# Refining a minibinder against the antitoxin HicB

The starting design is a 64-residue, three-helix minibinder, and its target is the antitoxin HicB from Microbacteriaceae.

Target sequence: MIERKTYHATARRDGRWWLVTVEDPDTVGQARHLSEVEEVAREVIGLWFDIDPDTVDVDVAVEIPESARAAWDEAVTLEDRARRDEATAAALRRAAVQALRAEGLTMKDTGRILGLSPQRVHQLAQRRDGGPEALPERASA

Starting binder: QDDDELTDDDIDLIEEQLAQRGFTPRFIRAFIRRFKRNGMARDDVERYLARLFKPYARRAARDR

Here is the predicted structure of the unmutated complex.
């Protein structure tokens, strides 16, 4: 009689292999590639109960060293932060160009001050939809 | 139908068979520990290993 429960296995790196551990039933397997760990889990569970592995439902959790997971997560966080910082820097560059232009500086002089080509100054001086924060532009005082 | 426990010689033979098949030392230790924990008799272990070493077991899964 085939049971309709989902079994749980854990895969851990073991040299060039993956050790597949199942606690219920209490058995183990060995996979050459990570892509094979689910198949191996089914096979060792099926072997334990003498049933067709294709009838076995299993969830495999992959364990990696905490240091590796932490490093990967930090890298993803830093990449996200870098993208946001690049967007912020782009907005601030546009705002700086626009402020100098509002003060009456030419595109050439604005570029000389900021280290930009006149073509780049022209690109940044154009307003984009949803432009950034308002620039001081009224010289009433 | 003897109720034989795994002897140290039995364990050595099992470990050698697994190593010859390319299983890692960590796998072999985990496998032996689970046999002992489950109280498997020698005949049960031999039957289990025979099925584990059969490539056909993987292919038979398709044929059901």
């Amino acid at each position: 009689m085939i049971e309709r429960k989902t079994y749980h296995a854990t895969a851990r790196r073991d040299g060039r292999w993956w050790l597949v551990t199942v606690e219920d039933p209490d058995t183990v397997g060995q996979a050459r590639h990570l892509s094979e760990v689910e198949e191996v889990a089914r096979e060792v569970i099926g072997l334990w109960f003498d049933i067709d592995p294709d009838t076995v439902d299993v969830d495999v959790a992959v364990e990696i060293p905490e240091s590796a997971r932490a490093a990967w997560d930090e890298a993803v966080t830093l990449e996200d932060r870098a993208r946001r910082d690049e967007a912020t820097a782009a907005a601030l560059r546009r705002a700086a160009v626009q402020a100098l232009r509002a003060e009456g500086l030419t595109m050439k002089d604005t570029g000389r001050i900021l280290g930009l080509s006149p073509q780049r100054v022209h690109q940044l001086a154009q307003r984009r939809d949803g432009g950034p924060e308002a620039l001081p532009e009224r010289a009433s005082a | 139908q003897d109720d034989d426990e795994l002897t140290d010689d039995d364990i050595d033979l099992i470990e050698e068979q697994l190593a010859q098949r390319g299983f890692t030392p960590r796998f072999i230790r985990a496998f032996i520990r689970r046999f002992k924990r489950n109280g498997m008799a020698r005949d049960d272990v031999e039957r289990y290993l025979a099925r584990l070493f059969k490539p056909y077991a993987r292919r038979a899964a398709r044929d059901r």

Every structure and outcome here comes from computation, not measurement.

The binder's loop from G22 to T24 lies against target D14, W17 and Q30. In helix 2, F27 covers the strand surface formed by target L19, V28, G29 and Q30, while R34 and R37 form salt bridges with target D26. Binder R26 sits near target R12. Helix 3 places Y48, R51 and L52 against L47, in a target helix.

Each step modifies the best design so far, called the template. Substitutions always refer to the binder.

## Step 1: T24S, R34K and A61R

Once T24S, R34K and A61R are introduced, predicted binding weakens. The variant cannot be placed reliably, so its contacts are unknown. In the template, T24 hydrogen-bonds to target D14, R34 pairs with target D26, and A61 makes no lasting contact. Serine keeps the hydroxyl and lysine the charge, yet the combination is poorly tolerated and is dropped.

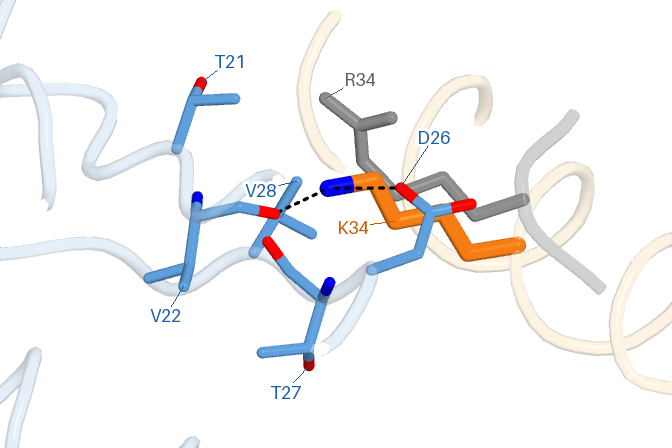
R34K near target D26, T27 and V28, with the old side chain gray, the new one orange and target residues blue. Dashes in these pictures mark polar contacts in a single prediction; only those that persist from model to model count as bonds in the text.

## Step 2: D10E, T24S and R26S

Carrying D10E, T24S and R26S, the binder is expected to bind about as well as the template, which is kept. Position 10, in helix 1, stays off the interface. S24 gives up target D14 and W17 but adds a hydrogen bond to target Q30. S26 removes a positive charge near target R12 and takes over hydrogen bonding to target D14, while binder D63 pairs with target R32. These gains and losses may cancel.

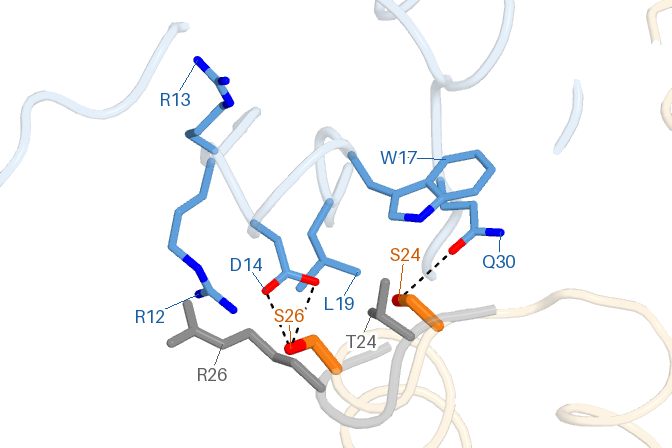
T24S and R26S with target R12, D14, W17 and Q30.

## Step 3: F23Y and D63Y

The F23Y and D63Y pair seems to hurt predicted binding and is set aside. In the template, loop residue F23 rests on target Q30, and D63, at the end of helix 3, has no regular partner. The variant yields no trustworthy arrangement, so contacts cannot explain the loss.

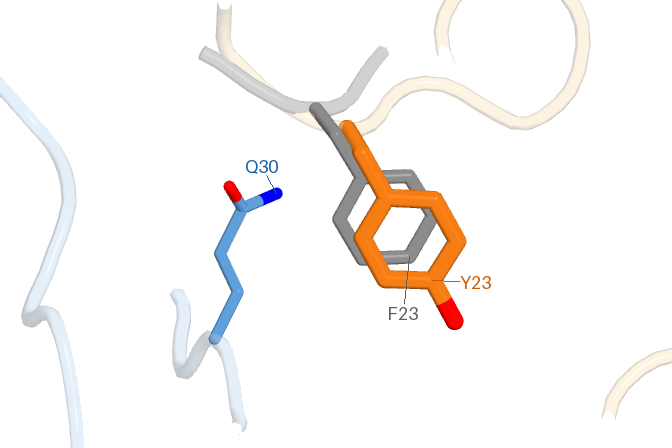
F23Y beside target Q30.

## Step 4: A30S, N38E and L52E

With A30S, N38E and L52E, the modelled binder holds the target less firmly, and its placement is uncertain. Template A30 only grazes target V28, N38 grazes target D26 and W48, and L52 leans on target L47. The glutamates could put one negative charge beside an aspartate and another against a hydrocarbon side chain, both plausible costs. The template stands.

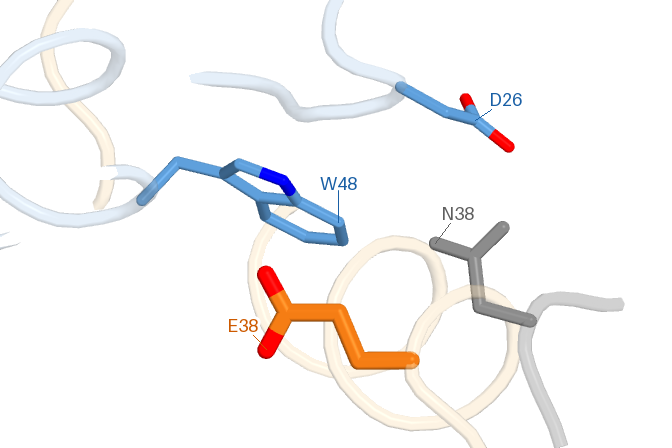
N38E near target D26 and W48, with the variant laid onto the template's pose.

## Step 5: F23Y, R26T and A30E

For F23Y, R26T and A30E, the predicted consequence for complex formation is a large gain. Y23 still rests on target Q30, and E30 only brushes target L19 and V28. T26, early in helix 2, hydrogen-bonds to target D14 and removes the like charge beside target R12. Further along, binder R34 adds contacts with target T21 and the V22 backbone, and binder N38 settles against target D26.

Relief of repulsion may contribute, but serine also removed that charge in step 2 without a net gain, so threonine's methyl group or the accompanying substitutions probably matter too. This variant becomes the template.

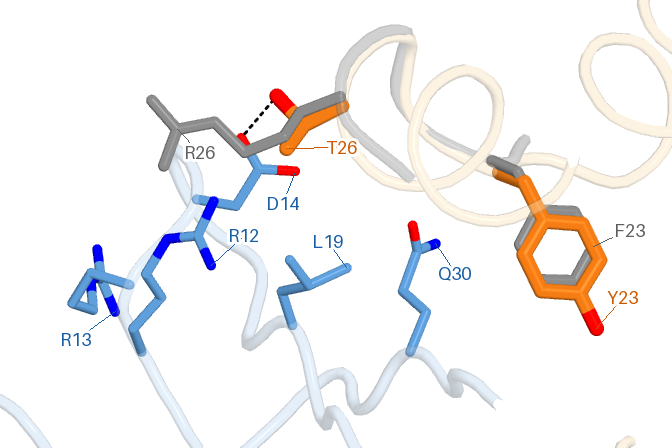
R26T and F23Y with target R12, D14, L19 and Q30.

## Step 6: P55L and D63Y

Once P55L and D63Y are introduced, the binder is predicted to bind more tightly. P55 had no persistent contact, whereas L55 lies against target E43 and L47; leucine also suits a helix better than proline. D63 only skimmed target R32, whereas Y63 lays its ring against target R32, H33 and E36 and hydrogen-bonds to that glutamate. Helix 3 thus engages more of the target, although R51 loses a hydrogen bond to the target L47 backbone.

Both substitutions join the template. It now contains both tyrosines of step 3, suggesting that their effect depends on the surrounding sequence.

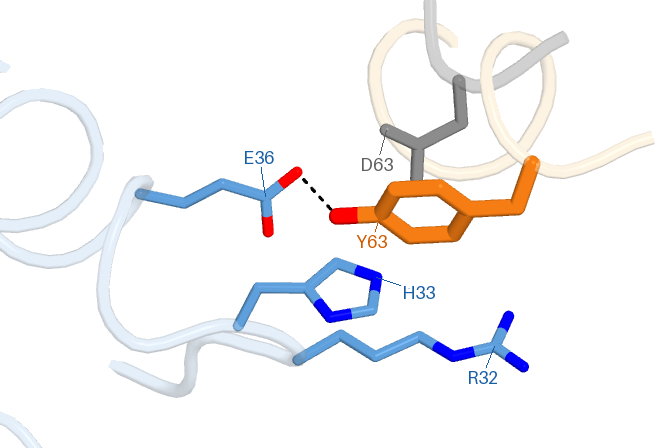
D63Y with target R32, H33 and E36.

## Step 7: Y23S, R34M and R51F

Carrying Y23S, R34M and R51F, the binder is predicted to be much weaker than the template, which stays. S23 trades packing on target Q30 for a hydrogen bond. M34 keeps only target T27 from arginine's network, losing salt bridges to target E23 and D26. F51 lies on target E43 and L47 but cannot pair with target D50. New salt bridges from binder R59 and R62 to target E36 apparently do not compensate.

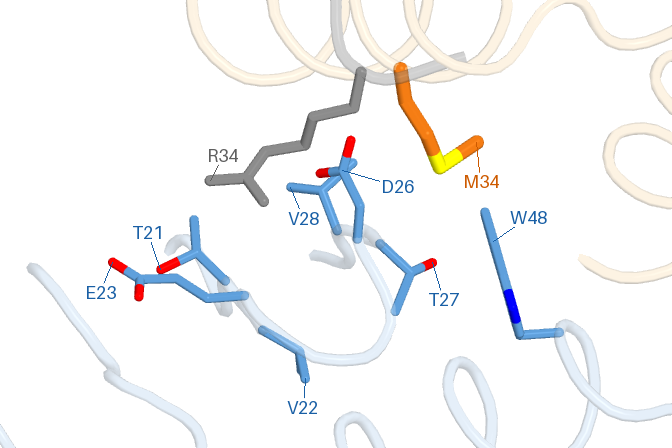
R34M with target T21, V22, E23, D26 and T27.

## Step 8: R34Y and L55K

The R34Y and L55K pair seems to hurt computed binding badly and is discarded. Y34 touches target D26 and T27 but lacks arginine's salt bridges and its bond to the target V22 backbone. K55 keeps target L47 yet loses target E43, despite their opposite charges. Placing lysine near glutamate does not guarantee a salt bridge.

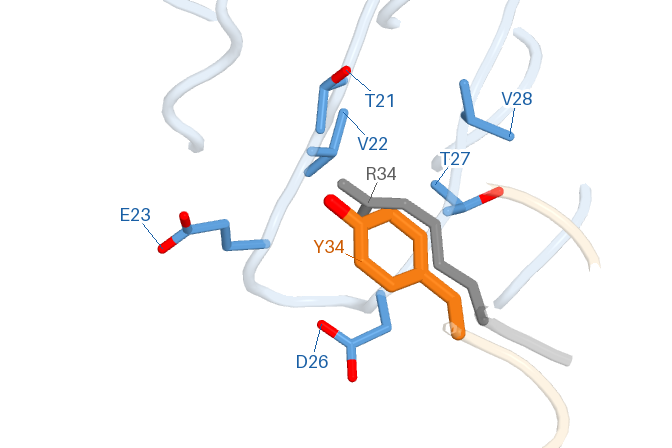
R34Y with target V22, E23, D26 and T27.

## Step 9: F35S, L55P and Y63F

With F35S, L55P and Y63F, the modelled binder holds the target far less firmly. Each position disengages: 35, in helix 2, from target W48; 55 from target E43 and L47; and 63 from target R32, H33 and E36. Phenylalanine lacks tyrosine's hydrogen-bonding hydroxyl, but proline may also redirect the end of helix 3, so the hydroxyl's own value is unresolved. The template is retained.

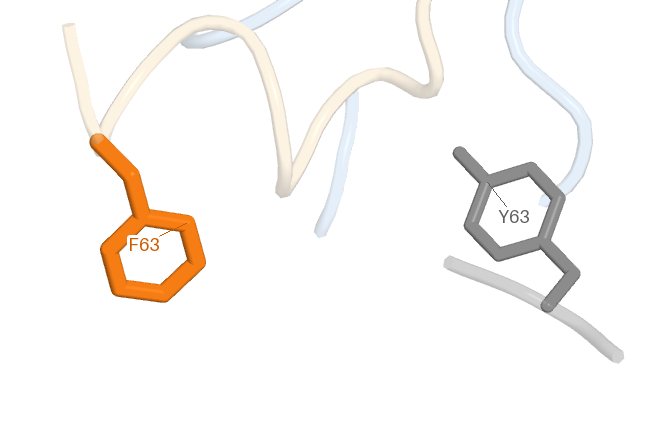
Y63F, with the old binder laid onto the new pose and no target residue close enough to draw.

## Step 10: F27E and Y48R

For F27E and Y48R, the predicted consequence is a large loss, with no dependable model of the complex. Template F27 covers target L19 and V28, while Y48 lies against target L47 and W48 and hydrogen-bonds to target T27 and the V44 backbone. Charged side chains probably suit these largely nonpolar patches poorly, since burial strips them of water. Neither is kept.

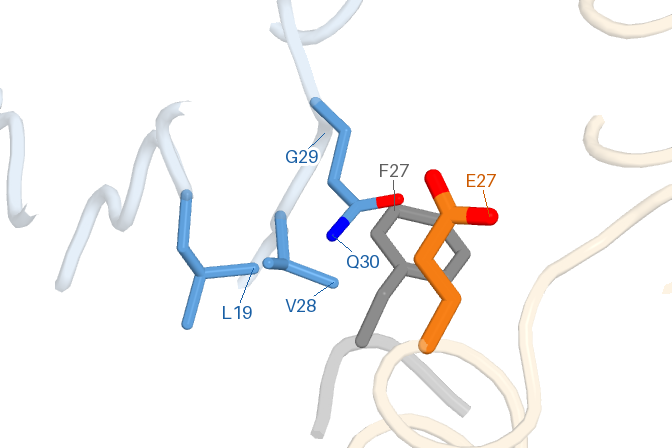
F27E with target L19, V28, G29 and Q30.

## Step 11: M40Y, R51L and L55H

Once M40Y, R51L and L55H are introduced, expected binding weakens, so the template stands. Loop residue Y40 meets target W48 more fully than methionine did, but binder Y48 loses that tryptophan. L51 keeps target L47 while forfeiting the salt bridge to target D50, and H55 retains leucine's partners. The lost charge pair or competition for the tryptophan could be responsible.

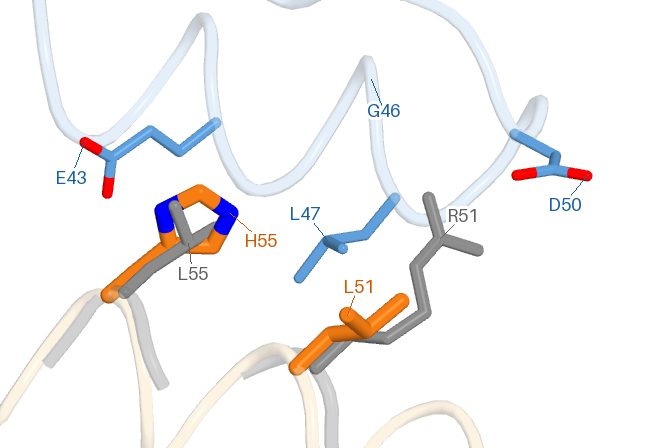
L55H and R51L with target E43, L47 and D50.

## Step 12: F27L and Y48F

Carrying F27L and Y48F, the binder is computed to be far weaker than the template, and both are dropped. Each new side chain keeps its packing partners, but F48 cannot hydrogen-bond to target T27 or the V44 backbone. The binder's loop also loosens, with Y23 leaving target Q30 and T24 leaving target D14. The tyrosine hydroxyl, the ring at 27, or both may help position the wider interface.

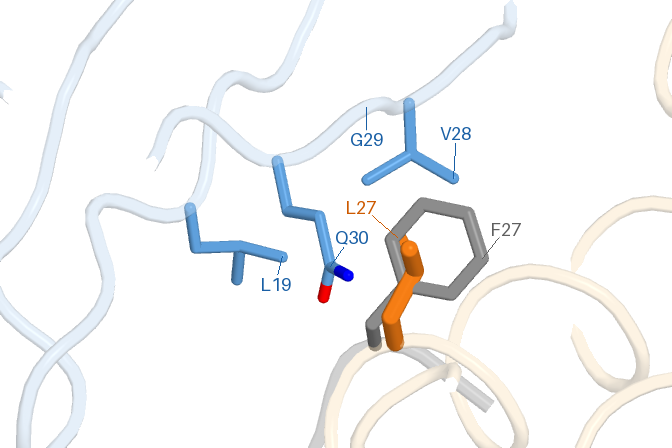
F27L with target L19, V28, G29 and Q30.

## Step 13: F27A and Y56H

The F27A and Y56H pair seems to hurt predicted binding and is not adopted. Alanine scarcely reaches the strand surface that F27 covered, and H56, in helix 3, loses tyrosine's contact with target W17. Reduced packing is a likely cause. The loss is milder than in step 12 despite a deeper cut at 27, hinting that Y48F mattered there.

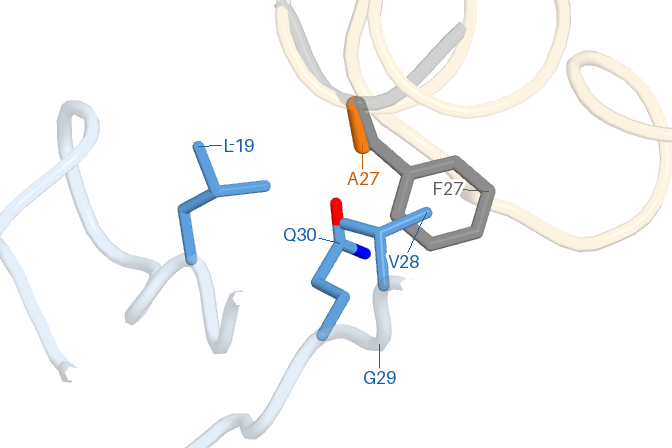
F27A with target L19, V28, G29 and Q30.

## Step 14: R59M and R62K

With R59M and R62K, the modelled binder holds the target much less firmly. Both positions face an acidic stretch of target helix. M59 packs against target E36, E39 and V40 but loses the salt bridge to target E43, which binder R58 picks up. K62 still pairs with target E39. Meanwhile, binder L55 leaves target L47 and binder Y63 loses its hydrogen bond to target E36, suggesting that helix 3 shifts unfavorably. The template keeps its arginines.

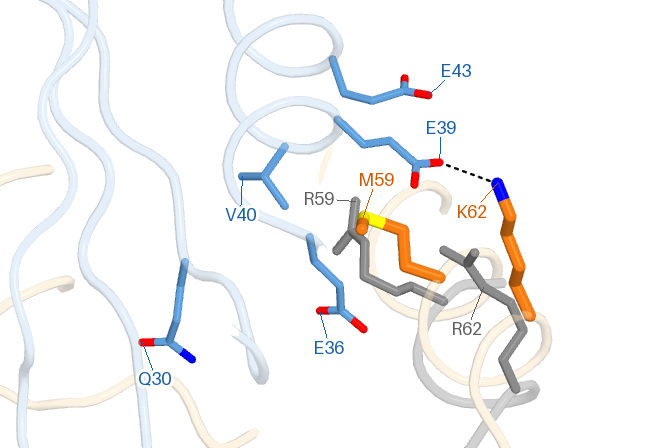
R59M and R62K with target E36, E39, V40 and E43.

## Step 15: R34A and Y56W

For R34A and Y56W, predicted complex formation is about unchanged, and the template stays. A34 retains only packing against target D26. The larger W56 spans target W17 and Q30, binder Y63 also reaches target W17, and binder R59 pairs with target E36. These gains may offset the lost arginine network. R34 is therefore dispensable in this setting, which cautions against blaming its removal alone for steps 7 and 8.

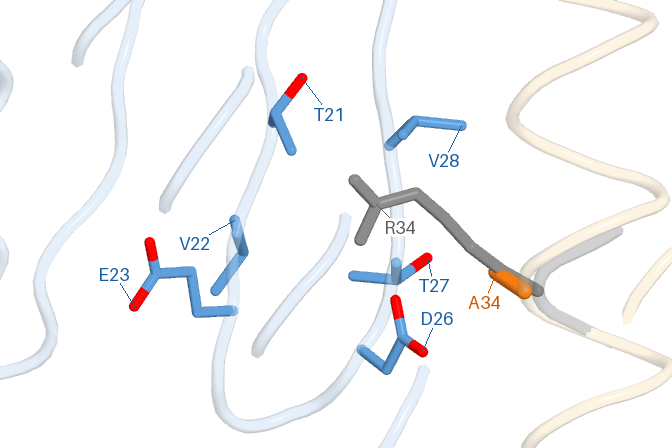
R34A with target T21, V22, E23, D26 and T27.

## Step 16: T24Q, T26W and Y48L

Once T24Q, T26W and Y48L are introduced, predicted binding becomes far weaker, and no clear docking emerges. Both template threonines hydrogen-bond to target D14, where bulkier replacements may not fit. Leucine also cannot supply the hydrogen bonds of binder Y48. These effects cannot be separated, and the variant is dropped.

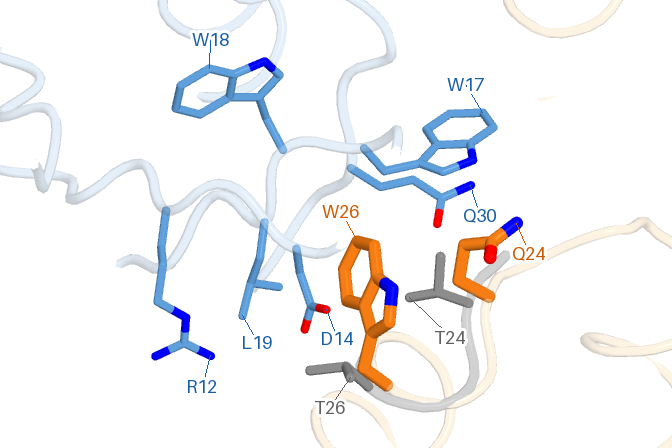
T26W and T24Q with target R12, D14, W17 and Q30.

## Step 17: Y56F and A60Q

Carrying Y56F and A60Q, the binder is predicted to be stronger than the template. F56 sheds a hydroxyl but stays against target W17, and Q60, one helical turn along, reaches the same tryptophan where alanine had no stable contact. Fuller coverage of that ring may explain the gain, although neither substitution is tested alone. Both are kept.

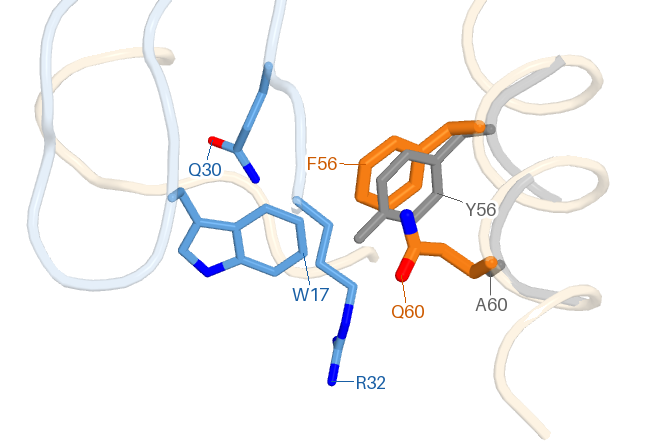
Y56F and A60Q with target W17, Q30 and R32.

## The final design and what the target wants

The best design is that of step 17, with predicted binding far better than at the start. It carries F23Y, R26T, A30E, P55L, Y56F, A60Q and D63Y.

Final sequence: QDDDELTDDDIDLIEEQLAQRGYTPTFIREFIRRFKRNGMARDDVERYLARLFKLFARRQARYR

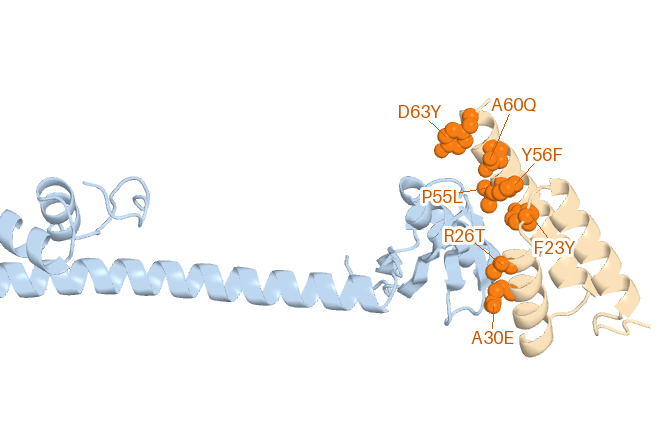
The final complex, with the target pale blue, the binder pale orange and side chains that differ from the start as orange spheres.

Because substitutions came in groups, preferences at single positions are inferences. Against the target's strands, the predictions favor small hydroxyl-bearing residues at binder positions 24 and 26 beside target D14, an aromatic ring at 23 on target Q30, and phenylalanine at 27 over target L19 and V28. Arginine at 34 suits target D26, although alanine is tolerated alongside Y56W.

Along helix 3, they favor tyrosine at 48 for combined packing and hydrogen bonding, leucine at 55 against target L47, and arginines at 51, 59 and 62 facing the target's acidic side chains. Binder F56 and Q60 cover target W17, while binder Y63 extends the interface to target R32, H33 and E36.

The predictions disfavor combinations that replace binder Y48, put charge at 27 or 52, enlarge 24 and 26, return proline to 55, or exchange the arginines at 51 or 59 for nonpolar side chains.